A nanobody against a Cro/CI family transcriptional regulator

The target was a Cro/CI family transcriptional regulator from Chromobacteriaceae, possibly a single domain of it.

Target sequence: MDDKDIIENLGGVKRVSTVCGISPSAVSQWKASNSIPRGWKMFFLAAFPAECGLPAAPDFRSGLTITPPTHAPTT

Starting nanobody: QVQLVETGGGLVQPGGSLRLSCAASGFSISKNLMGWARQVPGKGLEWVSYINKDGLIDYQDSVKGRFTISRDNAKSTVYLQMNSLKPEDTAVYYCATVISDYNDRDSSLSWGQGTQVTVSS

Structure prediction before any mutation:
Amino acid sequence: MDDKDIIENLGGVKRVSTVCGISPSAVSQWKASNSIPRGWKMFFLAAFPAECGLPAAPDFRSGLTITPPTHAPTT
Amino acid sequence: QVQLVETGGGLVQPGGSLRLSCAASGFSISKNLMGWARQVPGKGLEWVSYINKDGLIDYQDSVKGRFTISRDNAKSTVYLQMNSLKPEDTAVYYCATVISDYNDRDSSLSWGQGTQVTVSS
Repeated sequence: MDDKDIIENLGGVKRVSTVCGISPSAVSQWKASNSIPRGWKMFFLAAFPAECGLPAAPDFRSGLTITPPTHAPTT
Repeated sequence: QVQLVETGGGLVQPGGSLRLSCAASGFSISKNLMGWARQVPGKGLEWVSYINKDGLIDYQDSVKGRFTISRDNAKSTVYLQMNSLKPEDTAVYYCATVISDYNDRDSSLSWGQGTQVTVSS
């Protein structure tokens, strides 16, 4: 699913700008460039997985640990 | 340097209450989306609630009416008041923020280490 399609599935530029607290102009640029900034995309995947084309949010905490140890904790 | 530290987790009986705190440093919580997510072991991460920089608040349907997100900008702290707790609320709770650059062309998602909430009789 393209990033511009995610923006439309979330309710379009106006809705996404309201949710993020980002100007509509900035969200329009994300749509035009087909590129949602990484941090916002991770937020949408977690909060709105269906709109991103996922059945459930990925376990991105385990796979996206900012400073993981050599082995990820099992707990 | 972005830092998020969750406290306030613990063991509580069904129907009980807990208040989680997230102490933030290295950025302004008033200028960024703040939120709470939770993870049950072996399950995917699920977003619980967020408050954006304009004060817009939303909740996952399963917690709406029971959980309340709030922030105290002077203390750089975000709270999650959890009432009427159920066994299915058992999870590790993470505080999170999305930080955008000055032009909103890049952003990052940062997390704390998490705090365990266990709801069991």

The site combined a hydrophobic helical face around the target's Trp40 and Phe43 with the stretch from Arg15 to Trp30. Numbering ran sequentially along each chain, not by an antibody scheme, and all mutations were in the binder. The structures and effects described here were unverified model predictions, not measurements.

The first candidate carried Leu56Tyr in CDR2 and Asp104Gly in CDR3. Leu56 had rested on the target's Thr18, and Asp104 on its Ile22 and Ala26, with a backbone hydrogen bond to Trp30. The pair appeared inconsequential for predicted binding and was not kept. In a shifted pose, Tyr56 added Val19 and a hydrogen bond to Arg15, perhaps offsetting the contacts Gly104 surrendered.

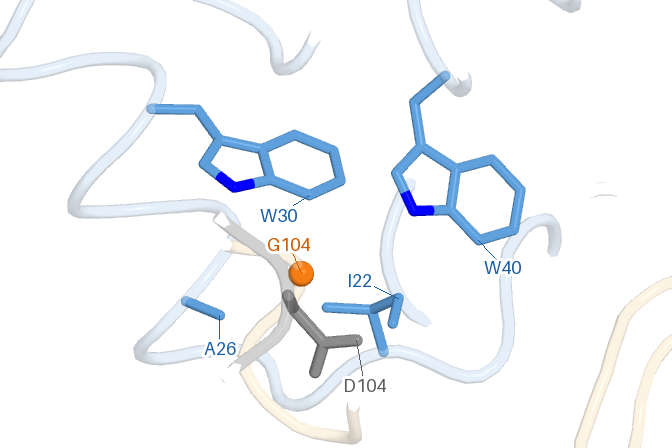
Asp104Gly, old side chain gray and new orange, beside target Ile22, Ala26, Trp30 and Trp40 in blue. Only one of the repeated predictions is pictured each time, with dashes for its possible hydrogen bonds; some don't hold up in repeat predictions, and the text doesn't count them.

Ser100Asp, Ser107Asn and Leu109Gly altered CDR3. Ser100 had hydrogen-bonded to the target's Trp40, Ser107 to its Gly39 and Trp40 backbone, and Leu109 had covered Met42 and Phe60. This form was predicted to grip less tightly than the start. The pose moved and all three positions largely disengaged, probably costing both polar anchoring and hydrophobic burial.

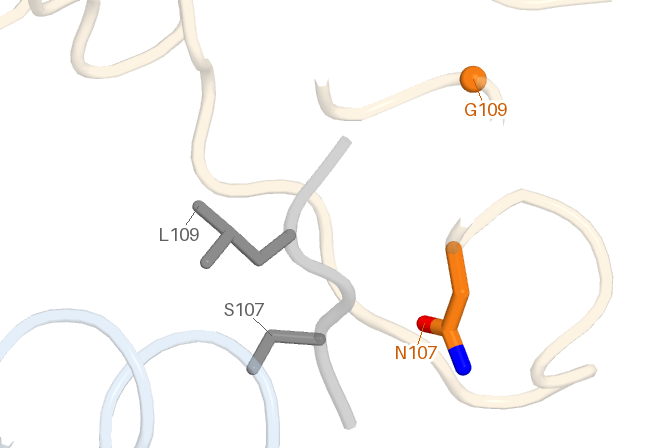
Ser107Asn and Leu109Gly, with the old binder laid onto the new pose and no target residue close enough to draw.

Leu56Tyr and Asp104Gly returned alongside Lys53Arg and Asp54Asn in CDR2. Lys53 had hydrogen-bonded to the backbone of the target's Gly21, which Asp54 only grazed. Predicted affinity rose, making this the best design so far. Binder Asn52 gained Cys20, and Tyr102 gained Ile22 and a backbone bond to Ser23. Comparison with the first candidate implicated the added pair, although Arg53 merely lay against Gly21 and Asn54 still grazed it.

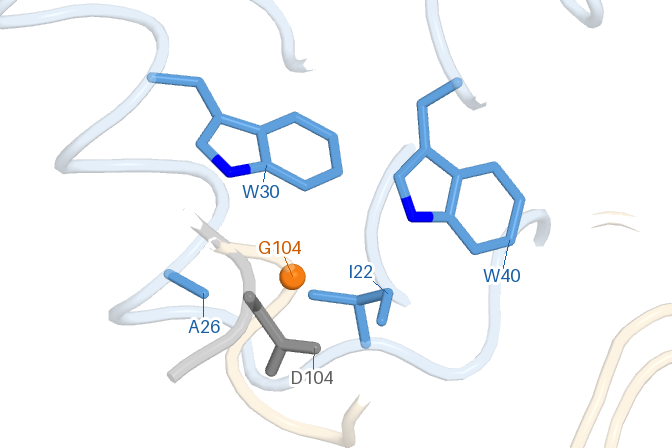
Asp104Gly beside target Ile22, Ala26, Trp30 and Trp40.

On that design came Leu33Phe in CDR1, with Tyr102Gly, Gly104Lys and Arg105Lys. Leu33 had sat against the target's Trp40 and Phe43, and Tyr102 against Ile22 and Ser23; the other two were peripheral. The set appeared detrimental to predicted binding. Phe33 kept the same partners, but Gly102 let go and binder Ser107 lost packing, suggesting a loosened CDR3.

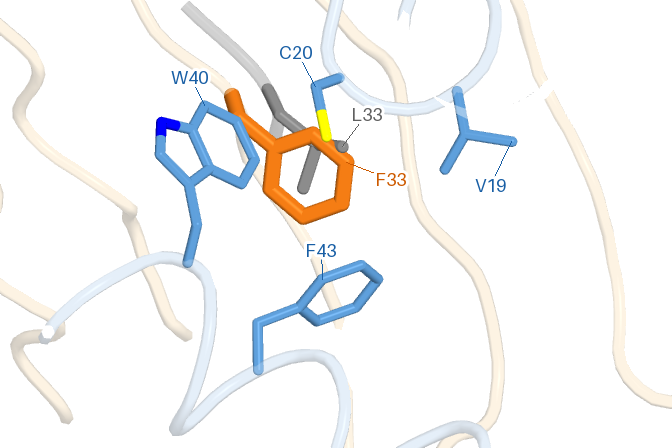
Leu33Phe beside target Val19, Cys20, Trp40 and Phe43.

Tyr50Leu and Tyr102Glu replaced aromatics that had touched the target's Val19, Phe43 and Phe48, and its Ile22 and Ser23, respectively. This form gripped more tightly in the model and became the best design so far. Leu50 retained Phe43, and Glu102 the backbone bond to Ser23. Binder Asp58 gained a salt bridge to Arg15 and Asn103 reached Ala26, so shedding bulk may have let neighbors settle.

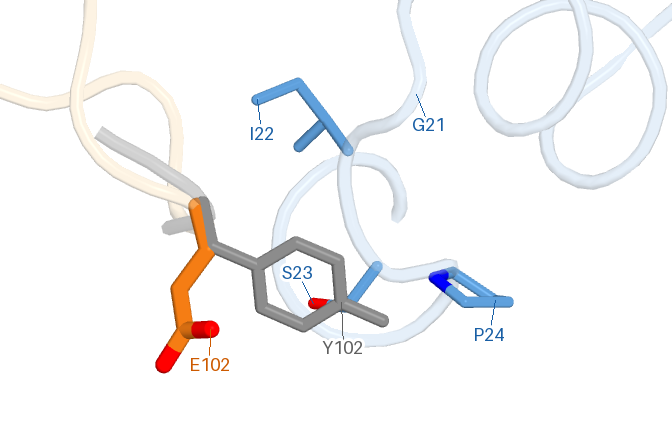
Tyr102Glu beside target Gly21, Ile22, Ser23 and Pro24.

Next came Ser100Ile, Gly104Arg, Ser107Gly and Leu109Phe. The serines had bonded to the target's Gly39 and Trp40, Gly104 had skimmed Trp30, and Leu109 had touched Met42. Predicted affinity fell sharply against the best design so far. Phe109 spread onto Phe43, Phe60 and Leu64, but the pose shifted and framework Trp47 lost Phe43 and Ala46. The extra packing apparently could not repay this and the missing serine hydroxyls.

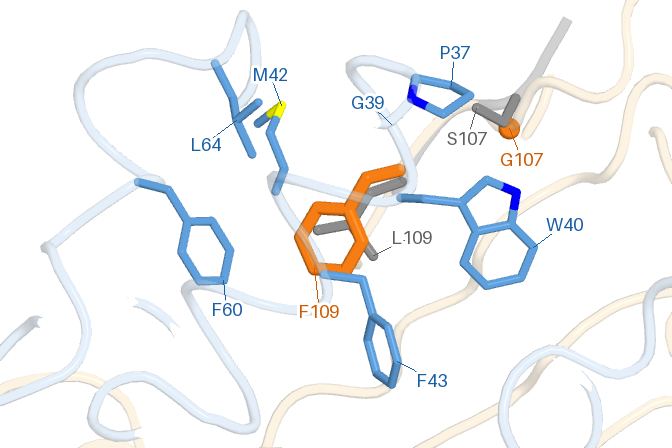
Leu109Phe and Ser107Gly beside target Gly39, Trp40, Met42, Phe43, Phe60 and Leu64.

Leu33Lys, Arg53Thr and Gly104Leu changed residues lying, respectively, on the target's Trp40 and Phe43, on Gly21, and loosely near Ile22. They appeared highly detrimental to predicted binding. The model could not place the binder reliably; a charge facing the aromatic patch was one plausible cause.

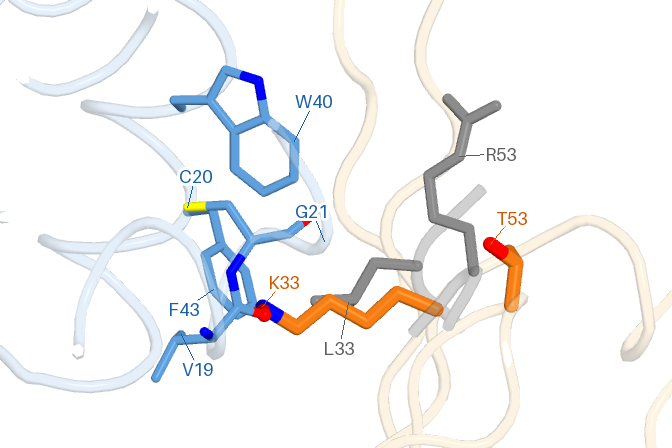
Leu33Lys and Arg53Thr beside target Val19, Cys20, Gly21, Trp40 and Phe43.

Another candidate combined Leu50Val, Tyr56Thr, Glu102Arg and Ser108Pro. The old residues had met, in order, the target's Phe43; Arg15, Thr18 and Val19; Ser23; and, faintly, Arg38 and Gly39. The predicted grip was far weaker. No dependable pose emerged, so contacts could not explain it, though shorter CDR2 side chains might have fallen short of their partners.

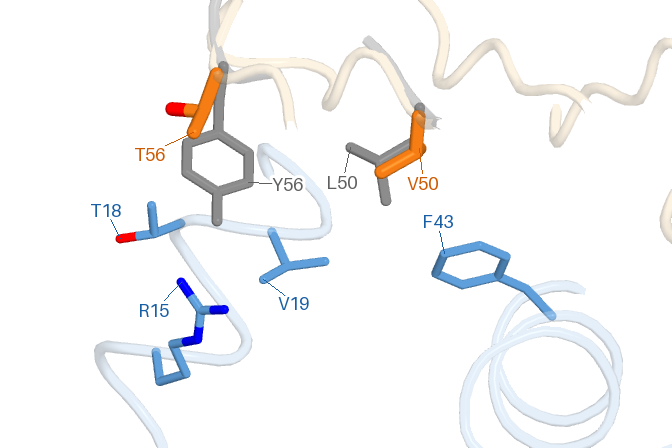
Tyr56Thr and Leu50Val laid onto the earlier design's pose, beside target Arg15, Thr18, Val19 and Phe43.

Leu50Phe and Ser107Thr enlarged residues that had touched the target's Phe43 and its Gly39 and Trp40 backbone. Predicted affinity fell. Phe50 added Val19 and Phe48, but Thr107 kept only part of the serine's hydrogen bonding, and binder Asn103 left Ala26. The added methyl may have fitted poorly against the backbone.

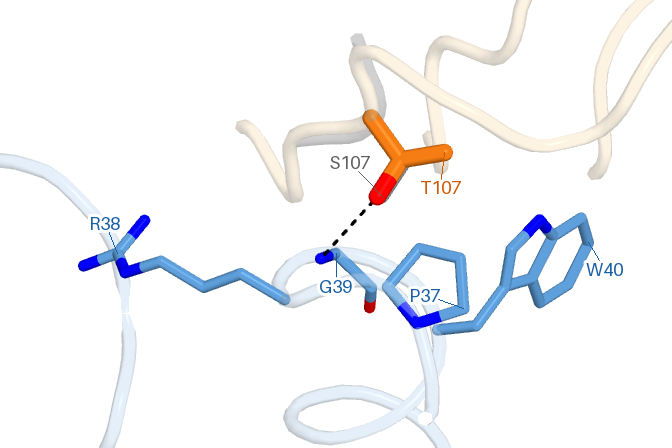
Ser107Thr beside target Pro37, Arg38, Gly39 and Trp40.

Asn54Gly, Val98Leu and Ser108Asp followed. Val98 had nestled against the target's Trp40 and Phe43, while the others brushed the site. The combination appeared strongly detrimental to predicted binding. Leu98 reached Gly39, possibly crowding binder Ser107, which lost bonds to Gly39 and Trp40. The salt bridge to Arg15 also disappeared.

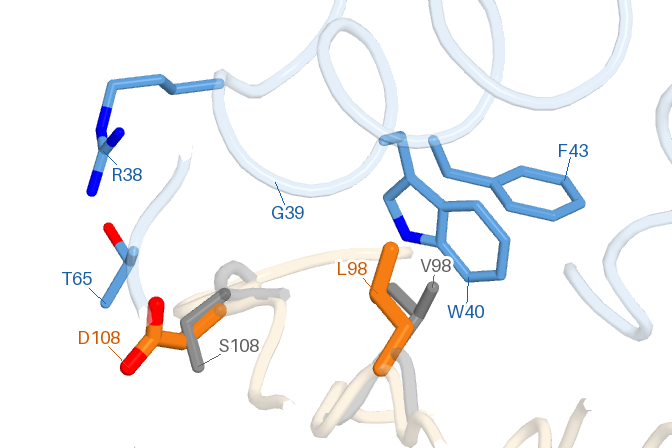
Val98Leu and Ser108Asp beside target Arg38, Gly39, Trp40 and Phe43.

Ser30Asn in CDR1, with Ile99Thr and Arg105Gln in CDR3, changed residues with no lasting target contact. This form was predicted to grip more tightly and became the best design so far. The pose shifted, Gln105 just brushed the target's Trp30 and Pro37, and binder Ser100 and Ser107 each gave up some contact. These contacts did not explain the gain.

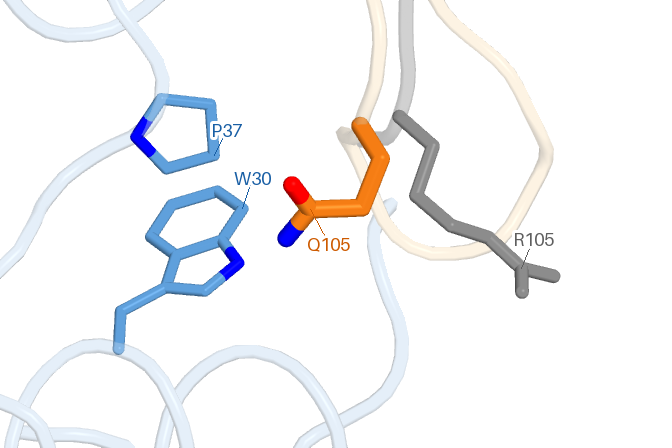
Arg105Gln beside target Trp30 and Pro37.

That design received Leu33Phe, Val98Glu, Ser100Thr and Gly104Met. Leu33 and Val98 had covered the target's Trp40 and Phe43, Ser100 had bonded to Trp40, and Gly104 had skimmed Ile22. Predicted affinity dropped steeply. Glu98 bonded to the Trp40 backbone but left Phe43, probably a poor trade on a hydrophobic surface. Met104 took over Ala26 and Trp30 from binder Asn103, and the Arg15 salt bridge broke.

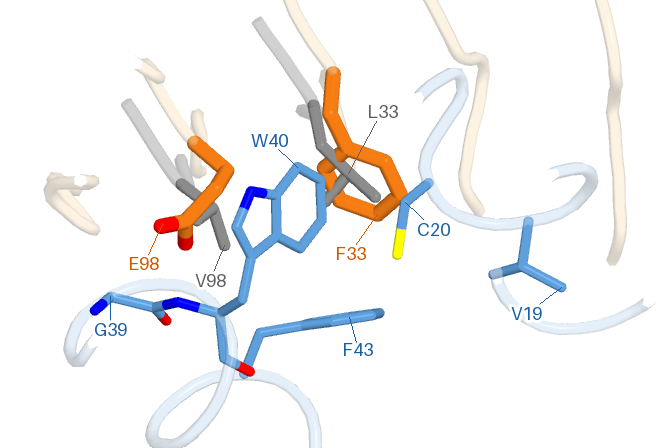
Leu33Phe and Val98Glu beside target Val19, Gly39, Trp40 and Phe43.

Leu50Ile, Ser107Gly and Ser108Pro were tried together. Leu50 now only grazed the target's Val19 and Phe43, Ser107 bonded to Gly39 and Trp40, and Ser108 brushed Gly39. They appeared very detrimental to predicted binding. Ile50 met Phe43, but Gly107 bonded only to Gly39, and binder Asn103 lost Ala26 and Trp30. Glycine beside proline may have reshaped CDR3.

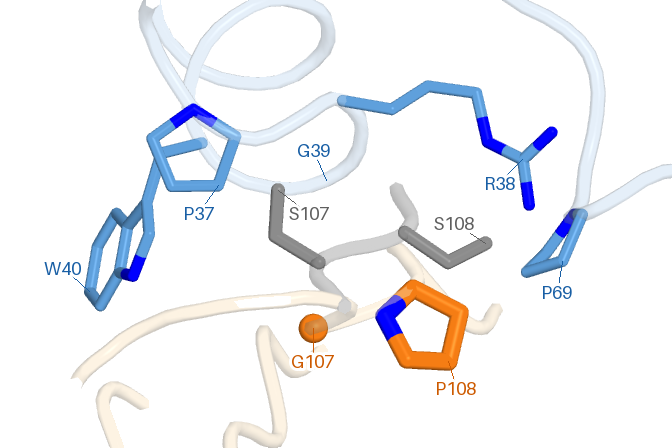
Ser107Gly and Ser108Pro beside target Pro37, Arg38, Gly39 and Trp40.

Tyr56Leu and Gln105Arg restored starting residues, accompanied by Ser100Asn. Tyr56 had engaged the target's Arg15, Thr18 and Val19, Gln105 had brushed Trp30 and Pro37, and Ser100 had bonded to Trp40. This form gripped less tightly in the model. Asn100 kept that bond, but in the shifted pose Leu56 scarcely reached Thr18 and binder Asp58 lost Arg15, suggesting that tyrosine helped secure this edge.

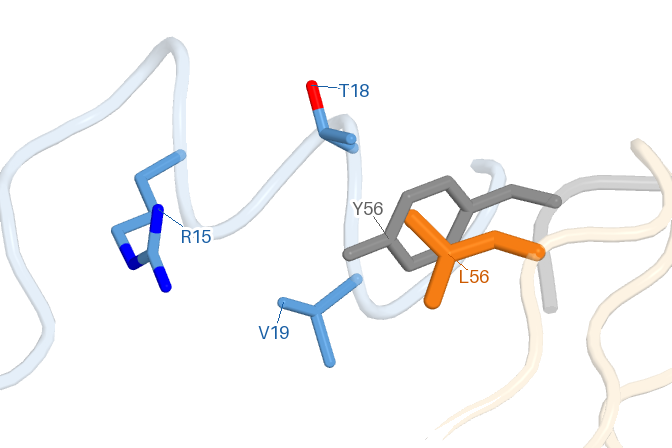
Tyr56Leu beside target Arg15, Thr18 and Val19.

Asn54Gly, Ser100Ile, Gly104Ser and Ser107Asn replaced light contacts near the target's Gly21 and Ile22, plus the serines bonded to Gly39 and Trp40. Predicted affinity fell a long way. Asn107 lay along Pro37, Gly39 and Trp40, but the pose moved and the other three made no stable contact. Losing the Trp40 hydrogen bonds and binder Asn103's hold probably contributed.

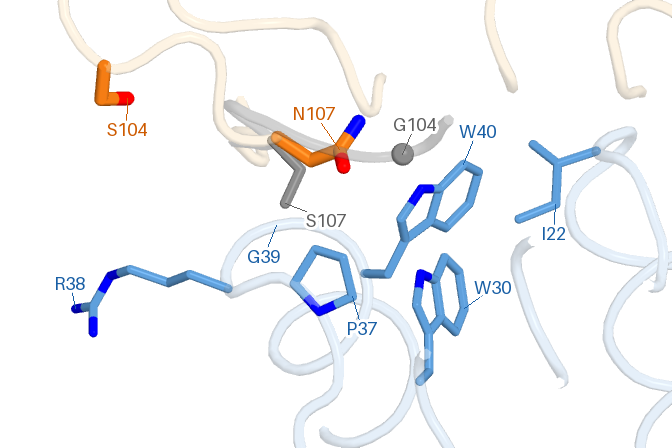
Ser107Asn and Gly104Ser beside target Ile22, Trp30, Pro37, Gly39 and Trp40.

Arg53Gln, Tyr56Arg, Asp58Lys and Gly104Trp came next. Arg53 had touched the target's Gly21, Tyr56 and Asp58 had held Arg15, and Gly104 had skimmed Ile22. The set appeared severely detrimental to predicted binding. Gln53 gained backbone bonds, but Lys58 placed positive charge beside Arg15, likely repelling it. The pose shifted, and Trp104 took Ala26 and Trp30 from binder Asn103.

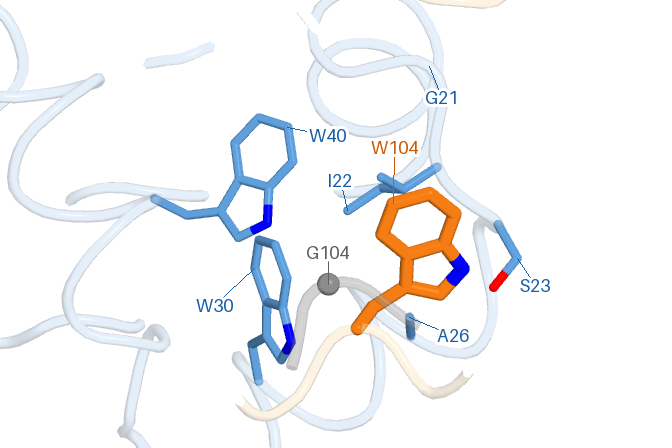
Gly104Trp beside target Ile22, Ala26, Trp30 and Trp40.

Leu33Ile, Asn103Gly and Leu109Phe changed residues on the target's Trp40 and Phe43, Ala26 and Trp30, and Met42, respectively. The predicted grip was much weaker. Ile33 kept its partners, while Gly103 nearly detached. Phe109 reached Phe43 and Ala46 as binder Trp47 again lost them, suggesting that the rings competed for space.

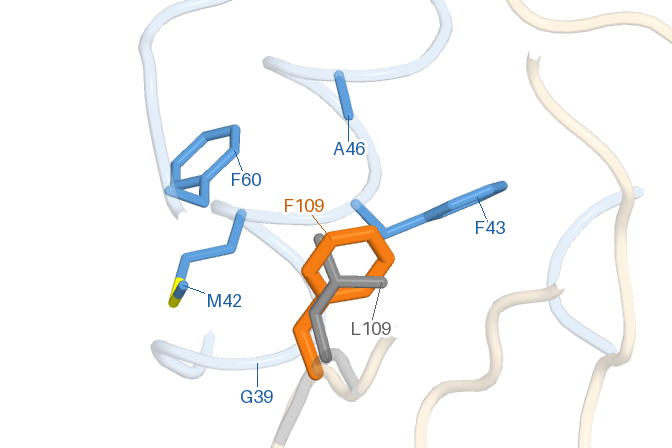
Leu109Phe beside target Gly39, Met42, Phe43, Ala46 and Phe60.

The best design overall, predicted to bind far better than the start, carried Ser30Asn, Tyr50Leu, Lys53Arg, Asp54Asn, Leu56Tyr, Ile99Thr, Tyr102Glu, Asp104Gly and Arg105Gln.

Final nanobody: QVQLVETGGGLVQPGGSLRLSCAASGFSINKNLMGWARQVPGKGLEWVSLINRNGYIDYQDSVKGRFTISRDNAKSTVYLQMNSLKPEDTAVYYCATVTSDENGQDSSLSWGQGTQVTVSS

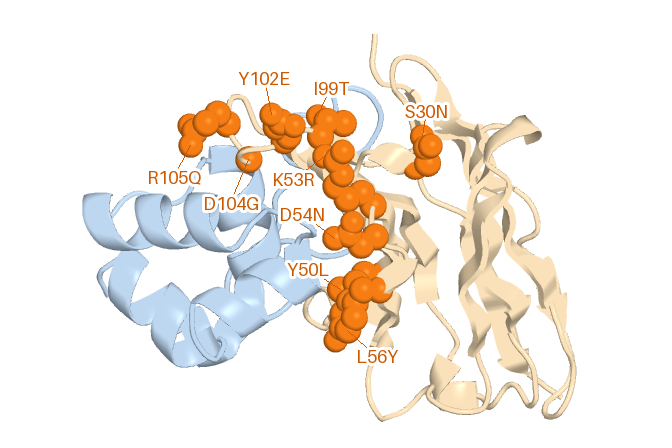
The whole final complex, target pale blue and binder pale orange, with side chains differing from the start as orange spheres.

Because mutations came in groups, preferences at single positions remained inferences. The predictions favored a snug hydrophobic surface of binder Leu33, Trp47, Val98 and Leu109 over the target's Trp40, Met42, Phe43 and Ala46. Around it they favored small hydroxyls at binder 100 and 107 for Trp40 and Gly39, and Asn103 against Ala26 and Trp30, with glycine beside it at 104. In CDR2 they favored Asn52 on the Thr18 and Val19 backbone, and Tyr56 with acidic Asp58 facing Arg15. Framework Tyr94, Trp111 and Gly112 also met the target's Arg61, but were never varied. The predictions disfavored charge on the aromatic patch, positive charge near Arg15, replacing Ser107, and bulk at binder 104 or 109 that displaced a neighbor's contacts.